Designing an antibody Fv against an mRNA-degrading endonuclease from Chloroflexota

Target, an mRNA-degrading endonuclease (possibly one domain of it): MTECPDRGDLITCYFGDTSGHEQSGYRRALVLSPIVINYPSHLAIVCPTTNQKRGYPFEVDIPEGLKVTGVILVNQLRTVDWSSRNVEIIDHLPKYELSKVQSLIAKLIF
Starting antibody, heavy and light variable domains: VH: QVQLVQSGAEVKKPGSSVKVSCKASGGSSGAYYYSWVRQAPGQGLEWMGGIVNTGGVPNYAQKFQGRVTITADESTSTAYMELSSLRSEDTAVYYCARQDLSRRSNLVMDIWGQGTMVTVSS VL: DIQMTQSPSTLSASVGDRVTITCRASQSIRTKLAWYQQKPGKAPKLLIYKASTLQSGVPSRFSGSGSGTEFTLTISSLQPDDFATYYCQQYSSKPFTFGGGTKVEIK

Backbone model:
Amino acid sequence: MTECPDRGDLITCYFGDTSGHEQSGYRRALVLSPIVINYPSHLAIVCPTTNQKRGYPFEVDIPEGLKVTGVILVNQLRTVDWSSRNVEIIDHLPKYELSKVQSLIAKLIF
Amino acid sequence: QVQLVQSGAEVKKPGSSVKVSCKASGGSSGAYYYSWVRQAPGQGLEWMGGIVNTGGVPNYAQKFQGRVTITADESTSTAYMELSSLRSEDTAVYYCARQDLSRRSNLVMDIWGQGTMVTVSS
Amino acid sequence: DIQMTQSPSTLSASVGDRVTITCRASQSIRTKLAWYQQKPGKAPKLLIYKASTLQSGVPSRFSGSGSGTEFTLTISSLQPDDFATYYCQQYSSKPFTFGGGTKVEIK
């Protein structure tokens, strides 16, 4: 079911072919951009998740009890076309963990 | 309880422009998408484009690309549609309609303005 | 663009009749389908969204069904207030597109 994702959503999404250190293939991801941006643009800014925890500084733990497990890879944010992909919203990240992700993004860019 | 109140009817000459306003009364704090839909006399409904209430980049149906400009002013809870280079076939009722983006799977036009008749004649 | 084909274009019926209107999408829209009622001089009124969910305040004689590409609006027992034009609309992708309309007239 394709729904417009909103900030904080945990989704399933396909990340086409990539190279180097980037995550590729079918992944779960955290949505960073708000619905007021995502709906008109057909795009969303996301961070992929992985169950392969490495302990790196740009990993944010996903709390227990959610349908998504592992960590958020904050340094691998990217833009995806949610309207043309088979995007599914499967859970929602609590505000505390979302704030941690947002703080790390700020350090990456500013 | 929320109403979309549109500006009044207009009579225009070919080649001119028209700008229709659509004001959300009763508050609009939240995430909304305003669509513009027109209906020529005796004809069906045709989506022209839309914009989120906070402004930004509008969406346009390809048929109107280049002639339509859609804007929003969050501070007044008002959306605008301007159609330029008017022709007689642009004679229609122009509706605004609102979608509540917080409704996720129910992004449907549930609130409509009363319509604005625009007549283009020489 | 997703084309919406609505049939019939005109339908003559009597009070009490069961009325069925169909709508076909040129590609899957899953359940992102709305039905509107429009009377002369008035804005469209939302009847059904998500293919089968009744909008608040809409009489239960209206029902919708379908998914994917085929959709149906049914009025189980036509009332005098139901003589109007009906439109389907997909909201799966922009541009949003409407069916051509079905005018329901008194027989």

Structures and outcomes alike are computed, not measured: each effect described here rests on how favorably a structure prediction model judged the interface.

The first candidate carried three substitutions: T to V at position H:54, S to T at position H:105 and R to G at position L:30, counting sequentially along each chain. Together they were predicted to diminish binding. In the second heavy-chain loop, H:54 only grazed the target's V36, before and after. In the third, H:S105 had packed against the target's E3, while H:T105 made only light contact with it. L:R30, in the first light-chain loop, had brushed the target's M1, T2 and N86; glycine, with no side chain to offer, had no lasting contact. That lost reach may have contributed, but the three changes can't be separated. The starting design remained the current lead.

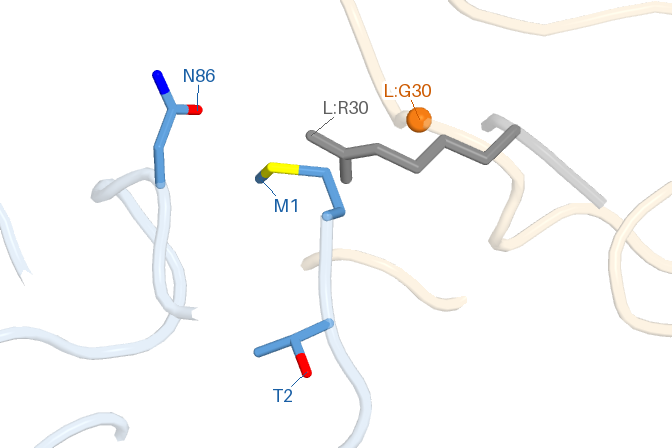
Close-up of R to G at position L:30, with the old side chain in gray, the new one in orange and the target's M1, T2 and N86 in blue. These views use one predicted model apiece and draw its polar contacts as dashes; the description keeps to bonds found in a majority of the models.

The next candidate paired T to V at position H:54 with S to R at position L:93. Computed binding went up, and both substitutions were carried into the current lead. H:V54 again did no more than graze the target's V36. L:93 sits in the third light-chain loop, where serine had held nothing steadily. Arginine packed against the target's H42, formed a salt bridge with its D81 and hydrogen-bonded to its S83. The backbone of neighboring L:K94 also gained a hydrogen bond to H42. A long, positively charged side chain probably suits this spot because an acidic residue lies within reach, though the pair was tested only together.

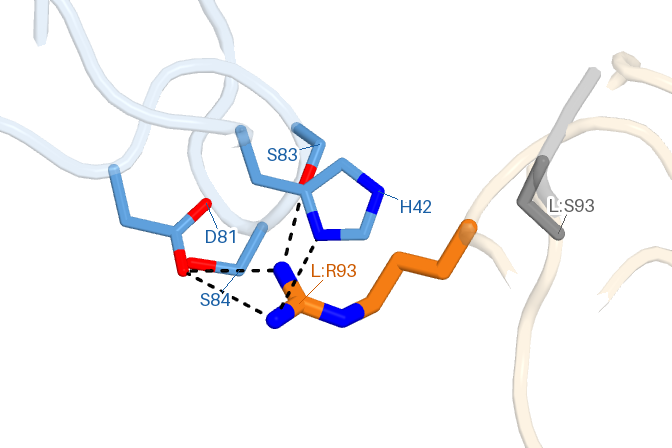
Close-up of S to R at position L:93, with the target's H42, D81, S83 and S84.

With arginine in place, a candidate tried R to K at position L:93 alone. The result was a predicted loss. Lysine is also positively charged, yet it kept none of arginine's contacts with the target's H42, D81 and S83, and the L:K94 backbone lost its hydrogen bond to H42. Elsewhere, H:S105 packed on the target's E3 and L:R30 hydrogen-bonded to its T2, but these gains did not make up the difference. Positive charge alone seems not to be enough here; arginine's larger, flatter end group may be what lets it serve several partners. Arginine stayed in the current lead.

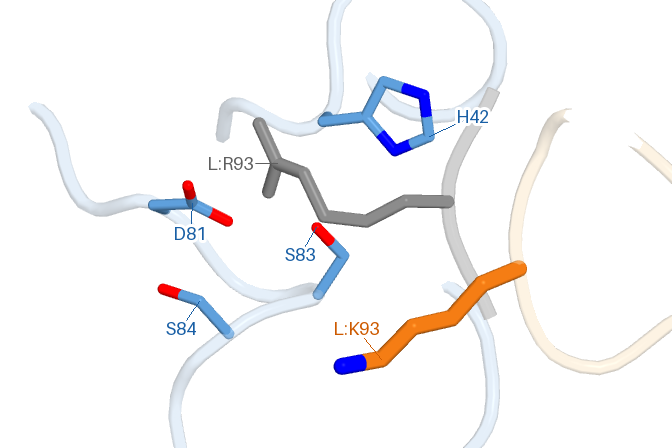
Close-up of R to K at position L:93, with the target's H42, D81, S83 and S84.

Attention then moved to the second heavy-chain loop, with N to Q at position H:59. This substitution was predicted to diminish binding. Asparagine's side chain hydrogen-bonded to the backbone of the target's P40 and packed against that residue, and glutamine did both as well. The listed contacts therefore don't explain the loss. Glutamine is one carbon longer, so a less comfortable fit is possible, but that is only a guess. The current lead kept H:N59.

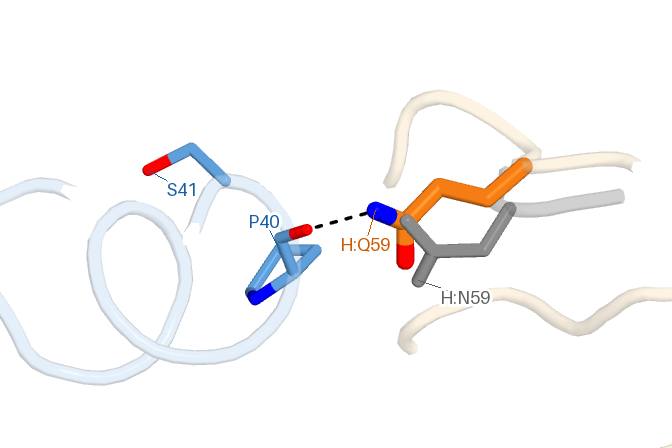
Close-up of N to Q at position H:59, with the target's P40 and S41.

Another candidate combined Q to V at position H:99, R to S at position H:104 and R to Y at position L:30. Computed binding went down sharply. In the current lead, H:Q99 hydrogen-bonded to the target's Y39, H:R104 made a salt bridge with its D9, and L:R30 lightly touched its S83 and R85. For the new side chains the model gave no placement reliable enough to read contacts from. Serine cannot replace arginine's charge opposite D9, which plausibly hurt, but the share of each substitution is unknown. None was carried forward.

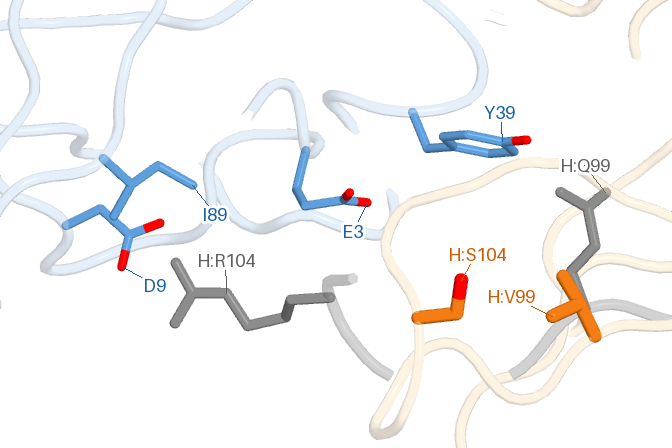
Close-up of R to S at position H:104 and Q to V at position H:99, laid onto the earlier design's pose, with the target's E3, D9, Y39 and I89.

Next came R to D at position L:30 by itself, and it brought a predicted loss. The arginine had lightly touched the target's S83 and R85; aspartate instead leaned lightly toward M1 and T2. Several other contacts appeared: H:R104 to the backbone of the target's C4, H:S105 against its E3, and L:K94 to its H42. The score still fell, so contact gains alone don't tell the story. One possible reason is charge, since a negative side chain is a poor match for a surface that already presents acidic residues such as E3 and D81. The current lead was unchanged.

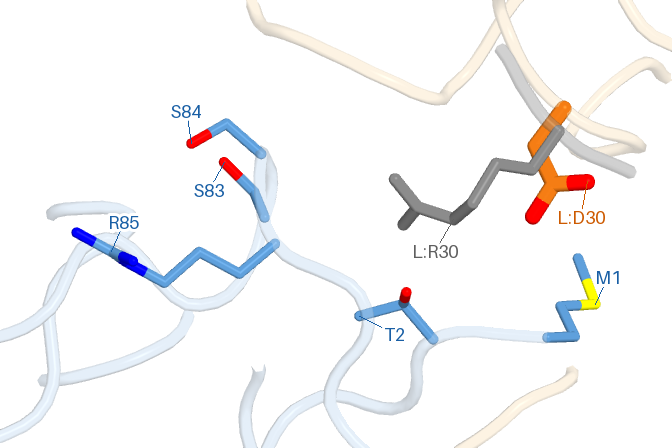
Close-up of R to D at position L:30, with the target's M1, T2, S83, S84 and R85.

A single substitution followed in the third heavy-chain loop, Q to L at position H:99. It was predicted to boost binding and became part of the current lead. Glutamine had hydrogen-bonded to the target's Y39; leucine gave that up and made only a light contact with the same residue. Counting contacts would not have forecast this. The likely explanation is that a greasy side chain is more at ease than a polar one beside Y39's aromatic ring, which H:L101 and H:L107 already packed against.

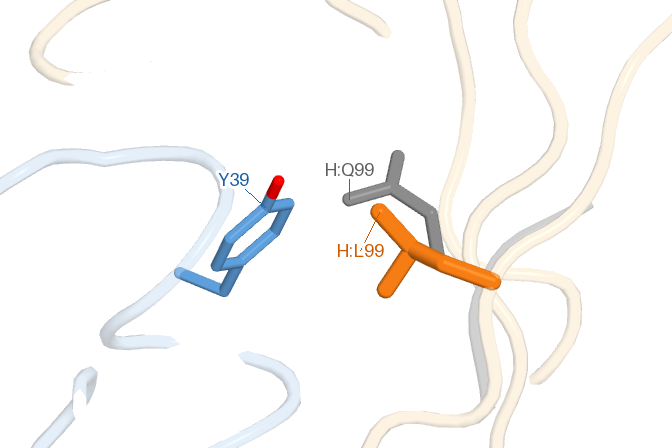
Close-up of Q to L at position H:99, with the target's Y39.

The following candidate made three substitutions: A to K at position H:31, S to P at position H:105 and S to K at position L:92. The set gave a predicted gain, and all three entered the current lead. H:A31 had only skimmed the target's V36, whereas H:K31 packed on it. H:S105 had lightly touched M1 and E3; H:P105 packed on M1. L:S92 had been just within touch of S83, and L:K92 hydrogen-bonded to that residue's backbone.

Nearby contacts were reshuffled too. H:R104 gave up a backbone-to-backbone hydrogen bond with the target's E3 but packed on E3 and I35. L:K32 exchanged packing on E3 for a salt bridge with it, and the backbone of H:L107 lost a hydrogen bond to E3. Two added lysines may simply suit an acidic surface, but nothing here shows which substitution mattered most.

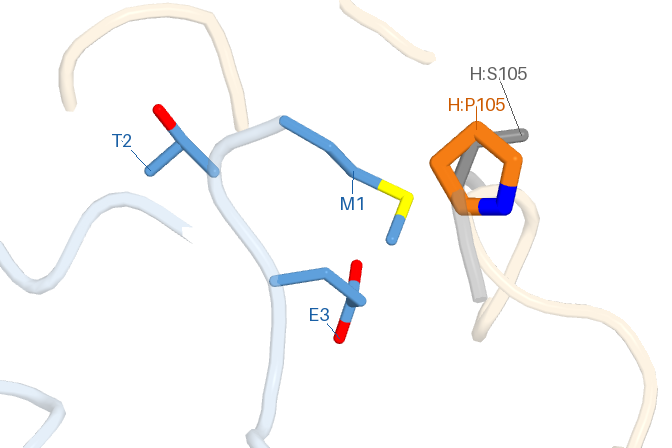
Close-up of S to P at position H:105, with the target's M1, T2 and E3.

K to Y at position L:94 was tested next, alone, and it led to a large predicted loss. Lysine's side chain had hydrogen-bonded to the backbone of the target's Y39 and packed on Y39 and H42, while its own backbone bonded to H42. Tyrosine still found partners, with hydrogen bonds to the backbones of Y39 and P40 and packing on P40 and H42. But H:N59 lost both its hydrogen bond and its packing at P40, and H:L107 no longer packed on E3. L:R30 gained a hydrogen bond to the backbone of S83, which did not compensate. The bulky ring probably crowded H:N59 away from P40. Lysine stayed.

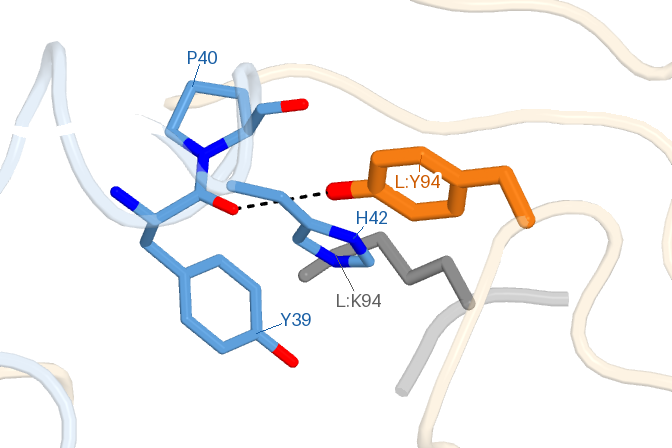
Close-up of K to Y at position L:94, with the target's Y39, P40 and H42.

A further candidate brought together Y to F at position H:33, L to V at position H:99 and R to L at position L:93. Computed binding dropped by a wide margin. H:F33 still packed on the target's Y39, as tyrosine had. H:L99 had by now been packing on Y39, and the smaller valine only touched it lightly. L:L93 packed on S83 but lost the contacts with H42 and D81. An uncharged side chain cannot form the salt bridge to D81, a plausible part of the loss, though the three effects remain entangled. The current lead stood.

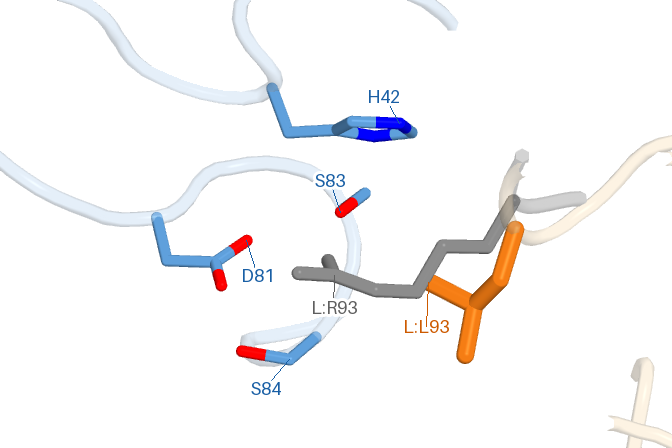
Close-up of R to L at position L:93, with the target's H42, D81, S83 and S84.

Y to F at position H:33 returned in another candidate, this time with L to P at position H:99. Again the predicted loss was large. Both original residues packed on the target's Y39, but neither replacement was placed confidently enough to describe its contacts. Proline restricts the backbone, so it may have disturbed the third heavy-chain loop; the pairing leaves the effect of phenylalanine unresolved. Neither substitution was kept.

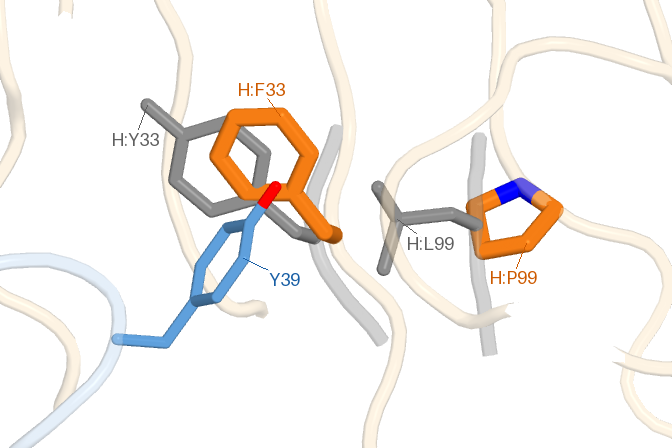
Close-up of Y to F at position H:33 and L to P at position H:99, laid onto the earlier design's pose, with the target's Y39.

R to N at position L:30 left predicted binding essentially unchanged. In the current lead, arginine packed on the target's T2 and hydrogen-bonded to it. Asparagine let go of T2 and hydrogen-bonded to N86 instead. One polar contact seems to have stood in for another, which suggests that this position can do without a positive charge. With no gain to carry forward, arginine remained.

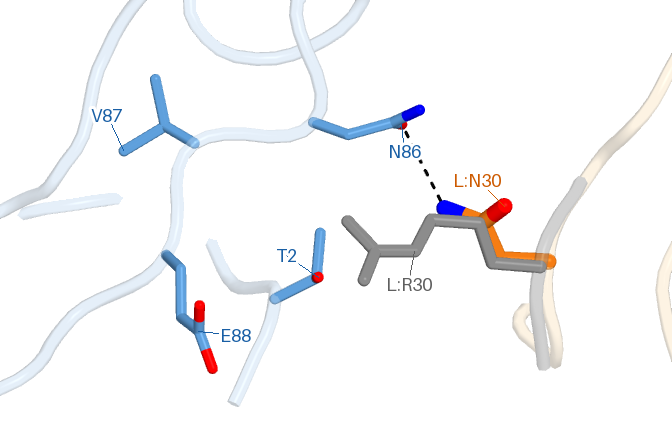
Close-up of R to N at position L:30, with the target's T2, N86, V87 and E88.

At position H:59, N to D was then tried, and computed binding went down. Aspartate still packed on the target's P40 but lost the hydrogen bond to its backbone. L:R93 picked up packing on S84, without rescuing the score. The missing hydrogen bond is a reasonable suspect, although glutamine had kept that bond and also scored worse. Asparagine held its place.

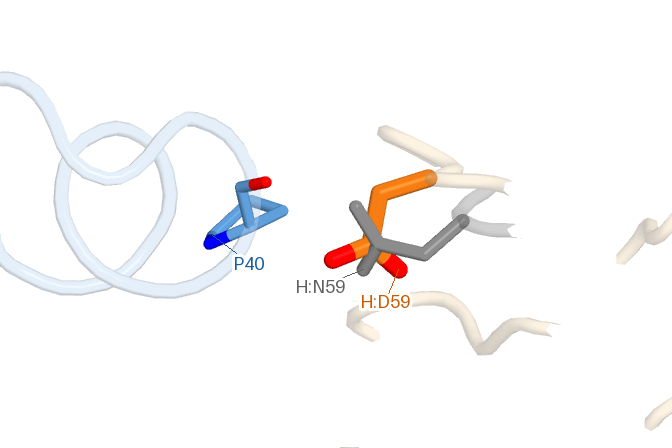
Close-up of N to D at position H:59, with the target's P40.

R to I at position L:93 came next as a lone substitution, with a predicted loss. Isoleucine kept the packing on the target's H42, but the salt bridge with D81 and the hydrogen bond to S83 disappeared. Greasy contact with H42 apparently can't pay for the lost polar and charged partners. The current lead kept arginine.

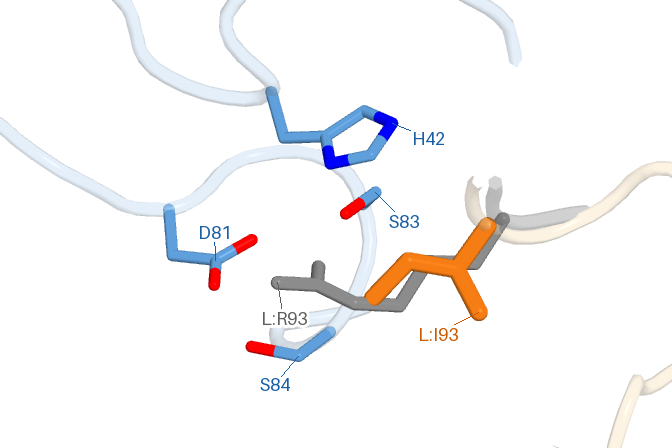
Close-up of R to I at position L:93, with the target's H42, D81, S83 and S84.

The last candidate joined R to W at position L:93 with F to Y at position L:96. The pair was predicted to diminish binding. Tryptophan packed on the target's S83 but lost H42 and D81. L:F96 had lightly touched Y39, and L:Y96 formed a hydrogen bond to it. That new bond did not offset the rest; the lost charge pairing at D81 is the likeliest cause, though the two substitutions weren't tested apart.

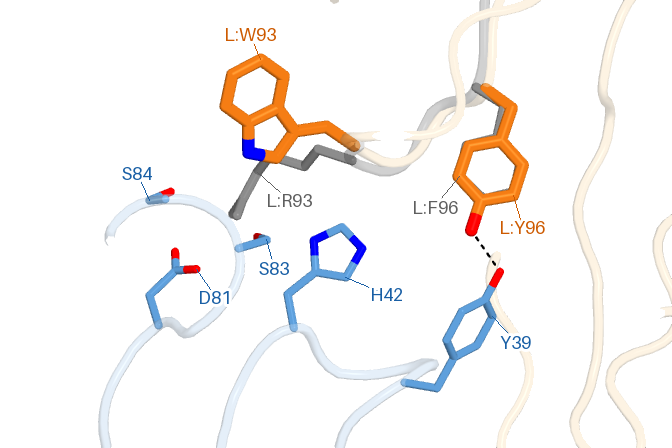
Close-up of R to W at position L:93 and F to Y at position L:96, with the target's Y39, H42, D81, S83 and S84.

The overall best was therefore the candidate that added H:K31, H:P105 and L:K92 to the earlier H:V54, H:L99 and L:R93. Its predicted gain over the starting design was large, and its interface was modelled with confidence.

Final design, heavy and light variable domains: VH: QVQLVQSGAEVKKPGSSVKVSCKASGGSSGKYYYSWVRQAPGQGLEWMGGIVNVGGVPNYAQKFQGRVTITADESTSTAYMELSSLRSEDTAVYYCARLDLSRRPNLVMDIWGQGTMVTVSS VL: DIQMTQSPSTLSASVGDRVTITCRASQSIRTKLAWYQQKPGKAPKLLIYKASTLQSGVPSRFSGSGSGTEFTLTISSLQPDDFATYYCQQYKRKPFTFGGGTKVEIK

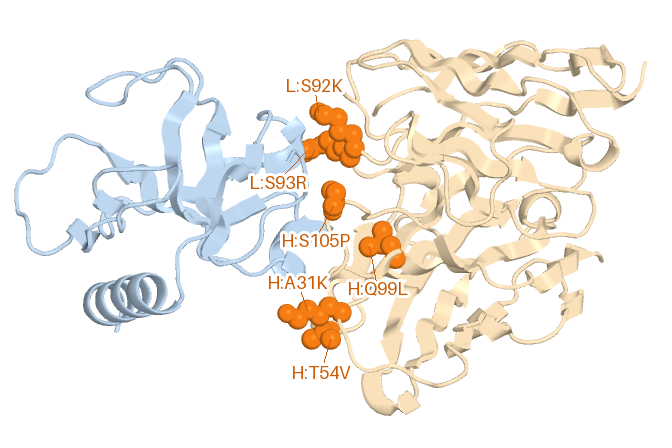
The whole final complex, with the target in pale blue, the binder in pale orange and the side chains that differ from the start as orange spheres.

What does this target want from a binder? The predictions favor arginine at L:93, where it meets H42, D81 and S83 together. Lysine and isoleucine each scored worse there alone, and leucine and tryptophan did so in combinations. They also favor lysine over tyrosine at L:94, and asparagine at H:59, where even close relatives lost ground.

Around the target's Y39, the predictions favor greasy packing from the third heavy-chain loop. Leucine beat glutamine at H:99, while valine and proline appeared only in losing combinations. H:Y33 also packs there, but its replacement was never tested alone. H:R104 faces D9 and E3 and is best kept positive, with the caution that its one replacement came alongside others. H:K31, H:P105 and L:K92 are favored as a set, not individually.

L:30 is more forgiving: arginine and asparagine scored alike, but aspartate did worse, so added negative charge is best avoided there. More broadly, the predictions favor positive side chains placed to meet the target's acidic residues, greasy ones against Y39, and caution with bulky swaps that could push neighbors out of place.